Scientist: The target is a carrier domain-containing protein: MERNEVLEQLQGIFRSVLNEPELQLNFDMSTNDIDNWDSITNMTIISEIESRYGIHFKMRDIIKSKNVGDMCDVIIRNS

The starting design is a 66-residue minibinder: SLHLVYIRVMARNVSRFAVELGDTVANGEGSDREVRDEADLLAEFTGTLTMNIRQQIERRANGVPD

Predicted starting complex, target first:
């Protein structure tokens, strides 16, 4: 699965969880770039990712994921 | 409700992460820095969970529908 393909799927999840239907996601975005992306909504987003892909984020994965790109790489590595 | 959904998600994650960290420490795994970072994150999640539970109790006491 390619990184851009995963990004597009994450955009759908982010839009839904954050209630931002027009959000344009890119790999470099972090919690600092999106106002309603915080520690609570991050865990909701991660839960949706785990459900969609049938994977589990380890705590290390969460700590090391500094931006959307890092999250994509966790998905690819574990799929 | 959305508040109850958040409590459930946070509780599941806190539970899982506590087990993971406990096993990591018991097995002597990970660097000191990695273990400290995980412990700090777990502490943050536990505090957030507790805060959300307290808020739910207040909502119930004030008659706010779930």
């Amino acid at each position: 699965m390619e990184r851009n393909e995963v990004l597009e799927q994450l955009q759908g999840i982010f839009r839904s969880v954050l209630n931002e239907p027009e959000l344009q996601l890119n790999f470099d975005m972090s919690t600092n770039d999106i106002d309603n992306w915080d520690s609570i909504t991050n865990m909701t987003i991660i839960s949706e990712i785990e459900s969609r892909y049938g994977i589990h984020f380890k705590m290390r994965d969460i700590i090391k994921s500094k931006n959307v790109g890092d999250m994509c790489d966790v998905i690819i590595r574990n799929s | 409700s959305l508040h109850l959904v958040y409590i459930r998600v946070m509780a599941r994650n806190v539970s899982r992460f506590a087990v993971e960290l406990g096993d990591t420490v018991a097995n002597g795994e990970g660097s000191d820095r990695e273990v400290r970072d995980e412990a700090d994150l777990l502490a943050e999640f536990t505090g957030t969970l507790t805060m959300n539970i307290r808020q739910q109790i207040e909502r119930r006491a004030n008659g706010v529908p779930d």

Where do they meet?

Colleague: Two binder helices lie against a mostly helical site. The target offers hydrophobic I40, M43, I46, M59, I62 and I63, alongside polar S39, S47, E50 and R60 and a loop from H56 to K58. Every structure and effect on binding here is computed, and none is measured.

Scientist: What do Y6Q, E38D and T48Y do together?

Colleague: The mutant ranks lower, so the start remains the working design. Binder Y6 in helix 1 and T48 in helix 2 originally rest on target I40, while E38 lies against target M59 and I63 and forms a salt bridge with R60. The mutant has no reliable placement, and no single replacement can be blamed.

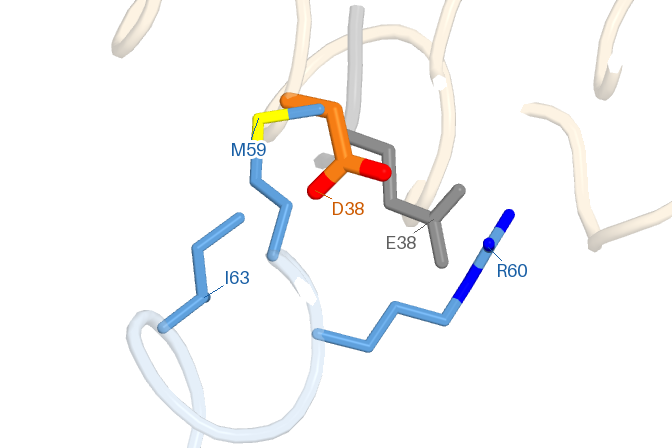
E38D is shown near target M59, R60 and I63, with the old side chain gray, the new one orange and target residues blue. Each close-up shows one of several predicted models, with close polar atoms joined by dashes; the text follows the consensus of the predictions, so the two can differ.

Scientist: How about N13F with E44H?

Colleague: That is a large predicted gain, and both are carried forward. In helix 1, N13 meets only target M43, whereas F13 also reaches I46, S47 and E50. Binder position 44 grazes target S39 before and after. Elsewhere, binder E20 gains packing against target M59, and E38 loses target I63. The ring's wider coverage is a plausible cause, though the replacements are not separated.

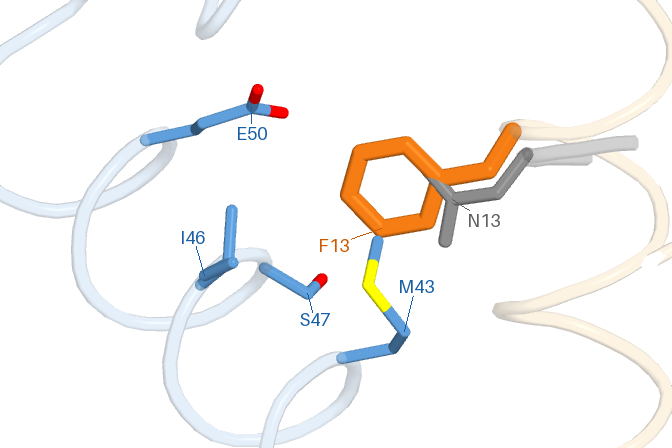
N13F is shown with target M43, I46, S47 and E50.

Scientist: And F45L, in helix 2?

Colleague: It ranks far higher and joins the working design. Both side chains sit against target M43, as does binder V9 in this mutant. Leucine may fit more comfortably beside the methionine than a bulky ring, but the contacts alone do not explain so large a change.

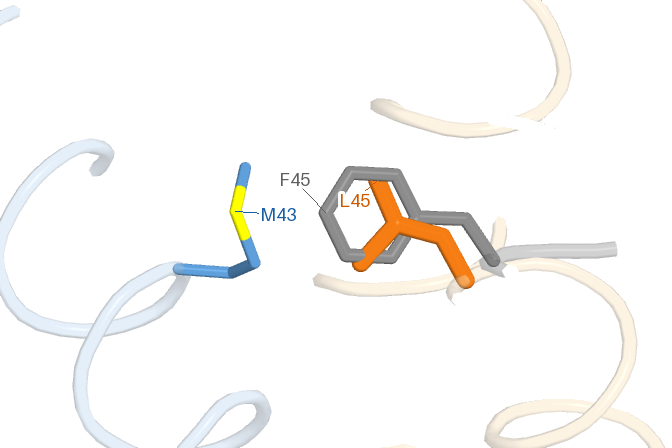
F45L is shown beside target M43.

Scientist: What happens with F17V and E20M in helix 1?

Colleague: They are expected to hurt badly and are dropped. Binder F17 covers target M43, M59 and I62, while E20 lies along target K58 and M59 and hydrogen-bonds to the M59 backbone. The mutant cannot be placed with confidence, perhaps because valine lacks the ring's reach and methionine the carboxylate's hydrogen bonding.

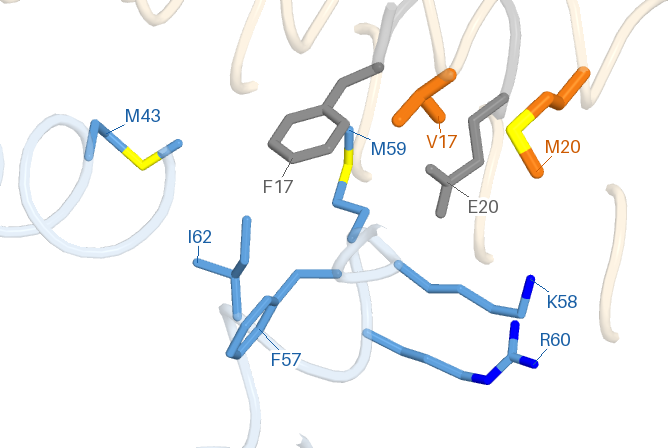
F17V and E20M are shown with target M43, F57, K58, M59, R60 and I62.

Scientist: What about D37E?

Colleague: The ranking is about level, so D37 stays. This helix 2 aspartate only brushes target I63, and the longer glutamate forms a salt bridge with target R60. Such a pair may gain little over leaving both charges in water.

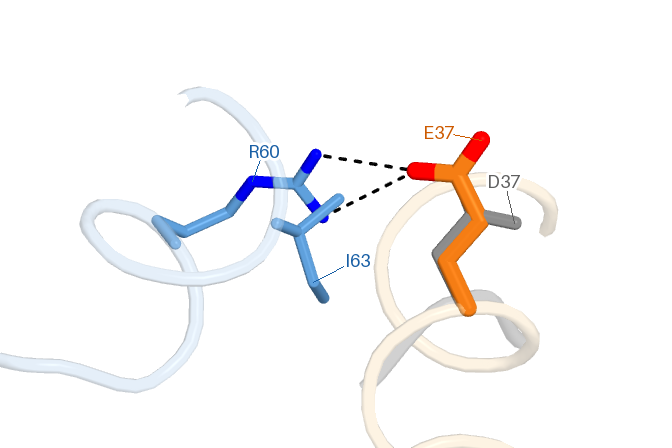
D37E is shown near target R60 and I63.

Scientist: And T48I?

Colleague: It is essentially neutral by the score and is not adopted here. Threonine and isoleucine both contact target I40, so a more hydrophobic side chain at this position seems insufficient by itself.

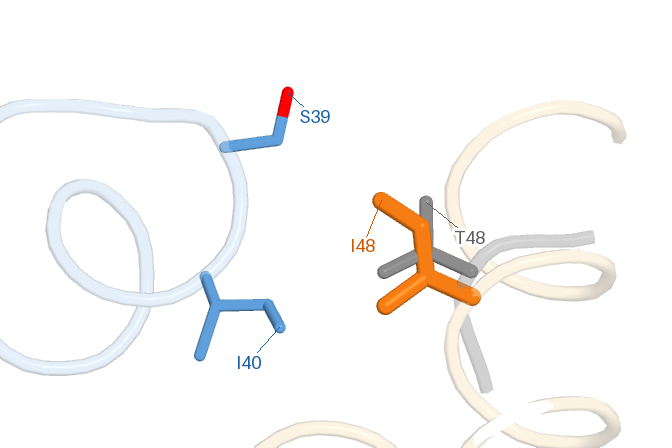
T48I is shown with target S39 and I40.

Scientist: How do A18S and D40E fare?

Colleague: The calculation strongly disfavors them, and neither is kept. Binder A18 in helix 1 and D40 in helix 2 have no persistent contact with the target, yet the mutant has no dependable pose. An effect on the binder's own fold is possible, but the contacts offer no explanation.

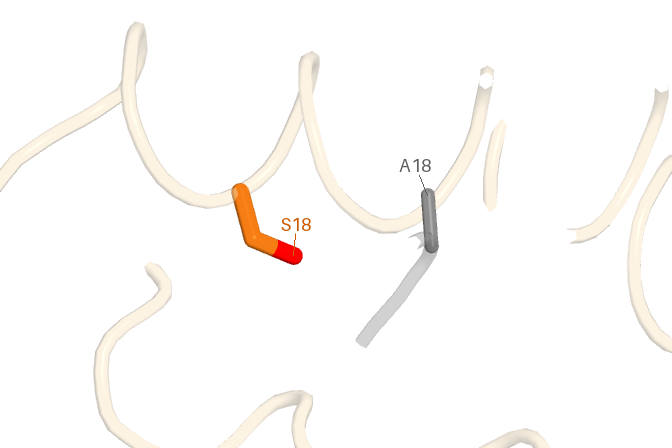
A18S is shown with the mutant laid onto the earlier design's pose, with no target residue close enough to draw.

Scientist: What of Y6R with T48L?

Colleague: Little change is predicted, and the working design stands. Binder R6 leans on target I40 as the tyrosine does, presumably through its aliphatic stem. L48 only skims target S39 and I40, where T48 has firmer contact with I40.

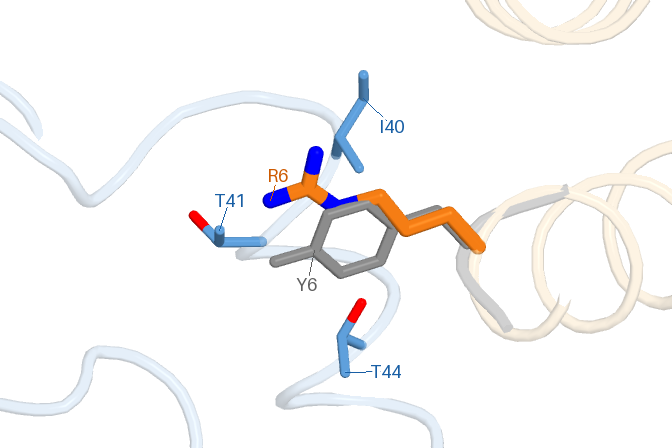
Y6R is shown with target I40, T41 and T44.

Scientist: And H44T, in helix 2?

Colleague: It is a predicted loss, so histidine stays. In the current working design, binder H44 hydrogen-bonds to target S39, while threonine makes no lasting contact. It is probably too short to reach.

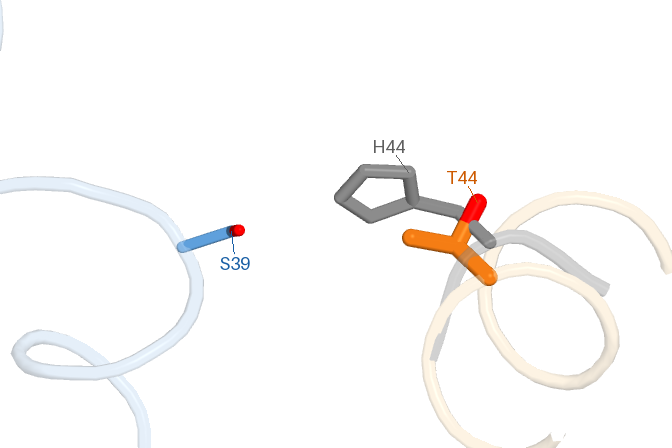
H44T is shown beside target S39.

Scientist: What does L21K do?

Colleague: It is far inferior by the score and is set aside. Binder L21, in helix 1, has only glancing contact with target M59, and the mutant's placement is uncertain. A charge may be unwelcome beside that hydrophobic patch, though so light a contact hardly accounts for the effect.

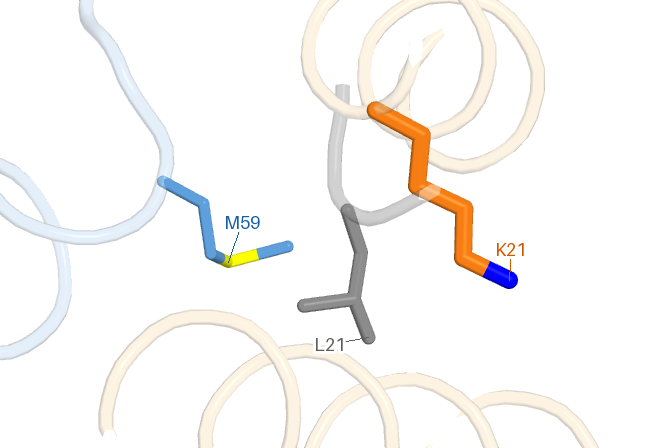
L21K is shown beside target M59.

Scientist: Suppose E38Q and L41F come together in helix 2?

Colleague: They rank about the same and are not retained. Binder F41 covers target M59, I62 and I63 just as leucine does. Q38 keeps target M59 but gives up I63 and R60, salt bridge included, which suggests that this charge pair is dispensable.

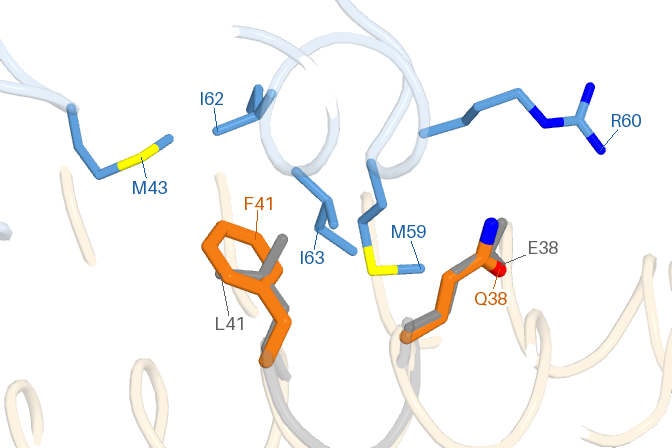
L41F and E38Q are shown with target M43, M59, R60, I62 and I63.

Scientist: What about V5H, T48I and N52L?

Colleague: The calculation favors this mutant, and all three enter the working design. In helix 1, H5 brushes target T44, where valine has no stable contact. In helix 2, I48 keeps the contact with target I40, and L52 touches it lightly, as asparagine does. Since T48I alone is neutral, the gain presumably involves the other replacements or the combination, perhaps through more hydrophobic surroundings for I40.

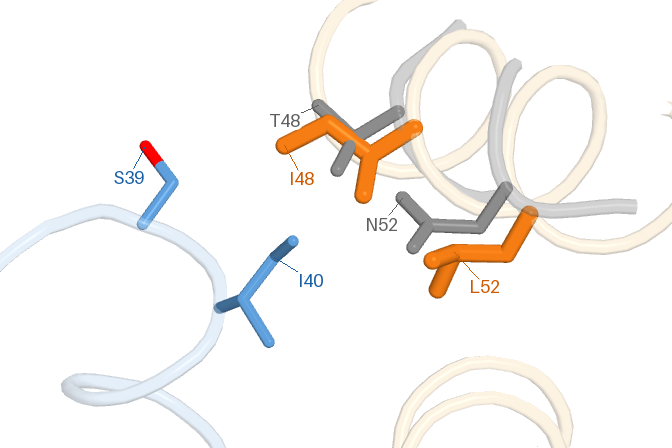
T48I and N52L are shown with target S39 and I40.

Scientist: And T24K with L41F?

Colleague: That is roughly a tie, so neither is taken up. Binder position 24, in helix 1, makes no sustained contact either way, and F41 keeps leucine's partners. Binder E20 loses its packing against target M59, as E34 and E38 do against target R60, at no apparent net cost.

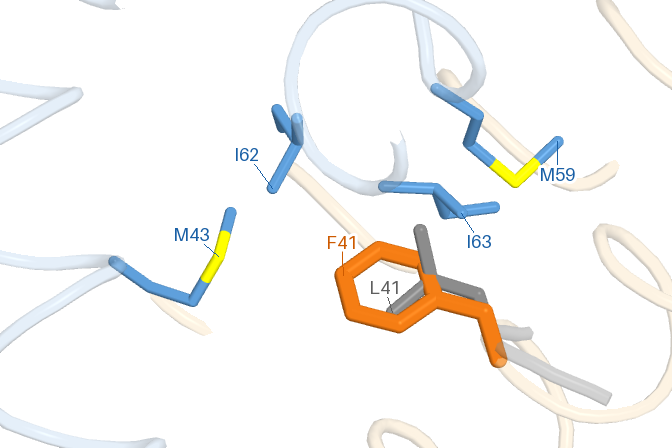
L41F is shown with target M43, M59, I62 and I63.

Scientist: How do V9A, R16K and F17N fare in helix 1?

Colleague: They bring a large predicted loss and are discarded. Binder A9 leaves target M43 and merely grazes T44. R16 has a salt bridge to target E50 and a hydrogen bond to the F57 backbone, whereas lysine engages only target H56. N17 retains target M59 but loses M43 and I62. Binder F13 also trades target I46, S47 and E50 for I62, suggesting that the helix shifts. The blame cannot be divided among the three.

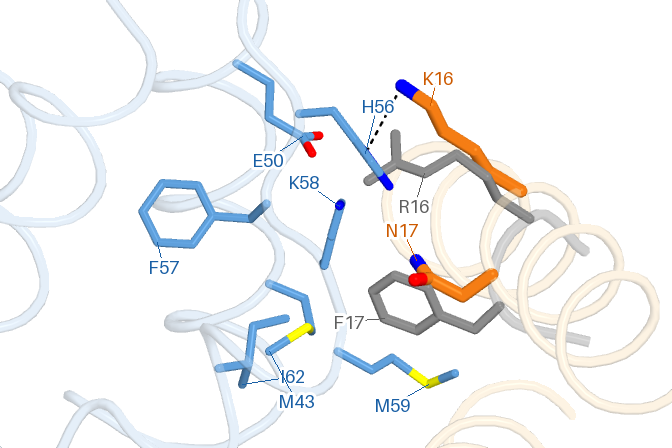
F17N and R16K are shown with target M43, E50, H56, F57, K58, M59 and I62.

Scientist: What about M10Y and L41I?

Colleague: The pair is expected to hurt and is left out. In helix 1, Y10 keeps methionine's contact with target M43 and adds I40 and a hydrogen bond to the S39 backbone. However, binder I41 loses target I62, F17 loses target M43, and I48 loses target I40. The new contacts, including some to target S47, apparently do not repay the disturbed packing.

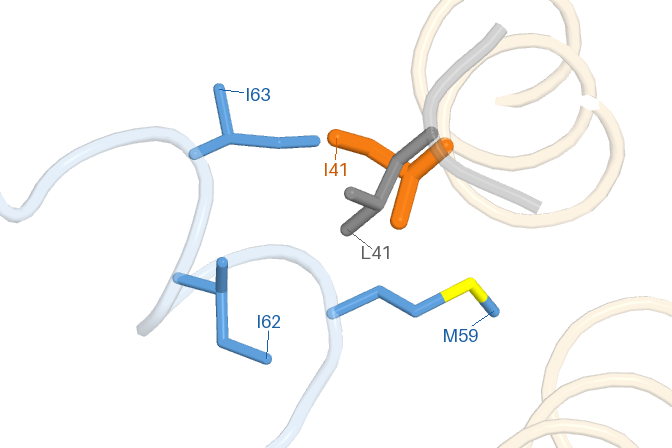
L41I is shown with target M59, I62 and I63.

Scientist: And Y6H with E38A?

Colleague: The calculation has no real preference, so the working design holds. Binder H6 still meets target I40, and A38 keeps target M59 while losing R60. Binder E34 also leaves R60, and L21 settles against target M59. Again, contact with R60 looks optional.

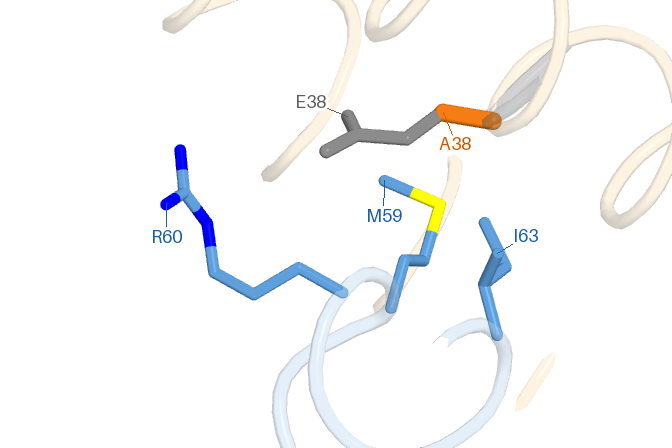
E38A is shown with target M59, R60 and I63.

Scientist: What do L41F and I48L do?

Colleague: The ranking hardly moves, and neither is carried forward. Binder F41 preserves the contacts with target M59, I62 and I63, while L48 exchanges isoleucine's packing against target I40 for a light touch on S39 and I40.

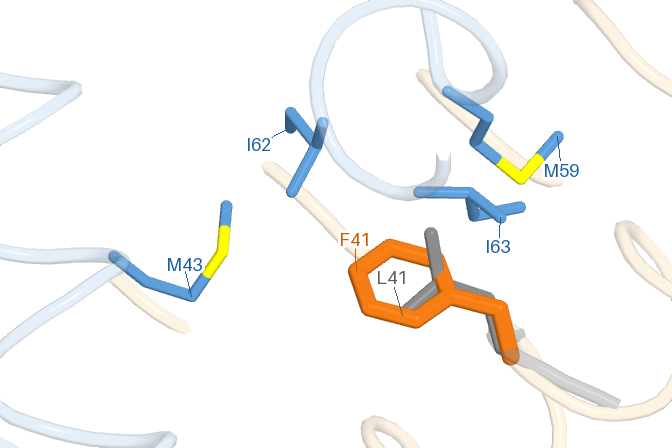
L41F is shown against target M43, M59, I62 and I63.

Scientist: Which design ranks highest overall?

Colleague: The one carrying V5H, N13F, E44H, F45L, T48I and N52L. It ranks far above the start, with a confidently predicted interface.

Its sequence is: SLHLHYIRVMARFVSRFAVELGDTVANGEGSDREVRDEADLLAHLTGILTMLIRQQIERRANGVPD

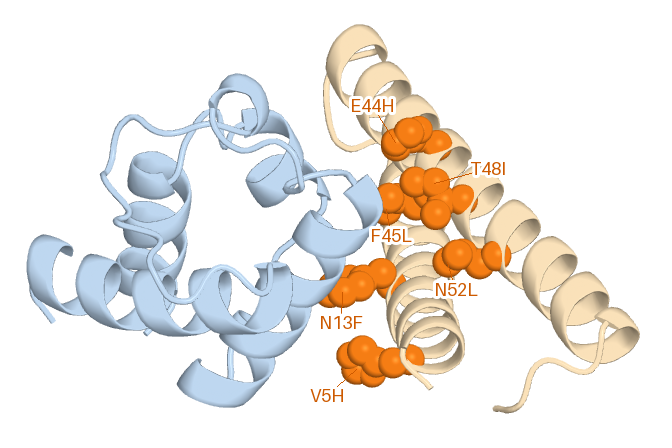
The whole final complex is shown with the target pale blue, the binder pale orange and side chains that differ from the start as orange spheres.

Scientist: So what does this target want from a binder?

Colleague: The predictions favor well-fitted hydrophobic cover over target M43 and the patch of M59, I62 and I63. On the binder, that means aromatic F13 and F17, supported by V9 and M10, with leucine rather than phenylalanine at 45 and either of the two at 41. They also favor polar side chains that reach specific partners: R16 to target E50 and the F57 backbone, E20 to the target M59 backbone, and H44 to target S39. Near target I40, binder positions 6 and 48 accept several side chains, and I48 with L52 and H5 is favored as a set. Salt bridges to target R60 appear to add little.

The predictions disfavor lysine at binder position 21 and threonine at 44. They also disfavor the combinations that shrink F17, pair M10Y with L41I, pair A18S with D40E, or join Y6Q, E38D and T48Y, although those warnings apply to the groups rather than to any one replacement.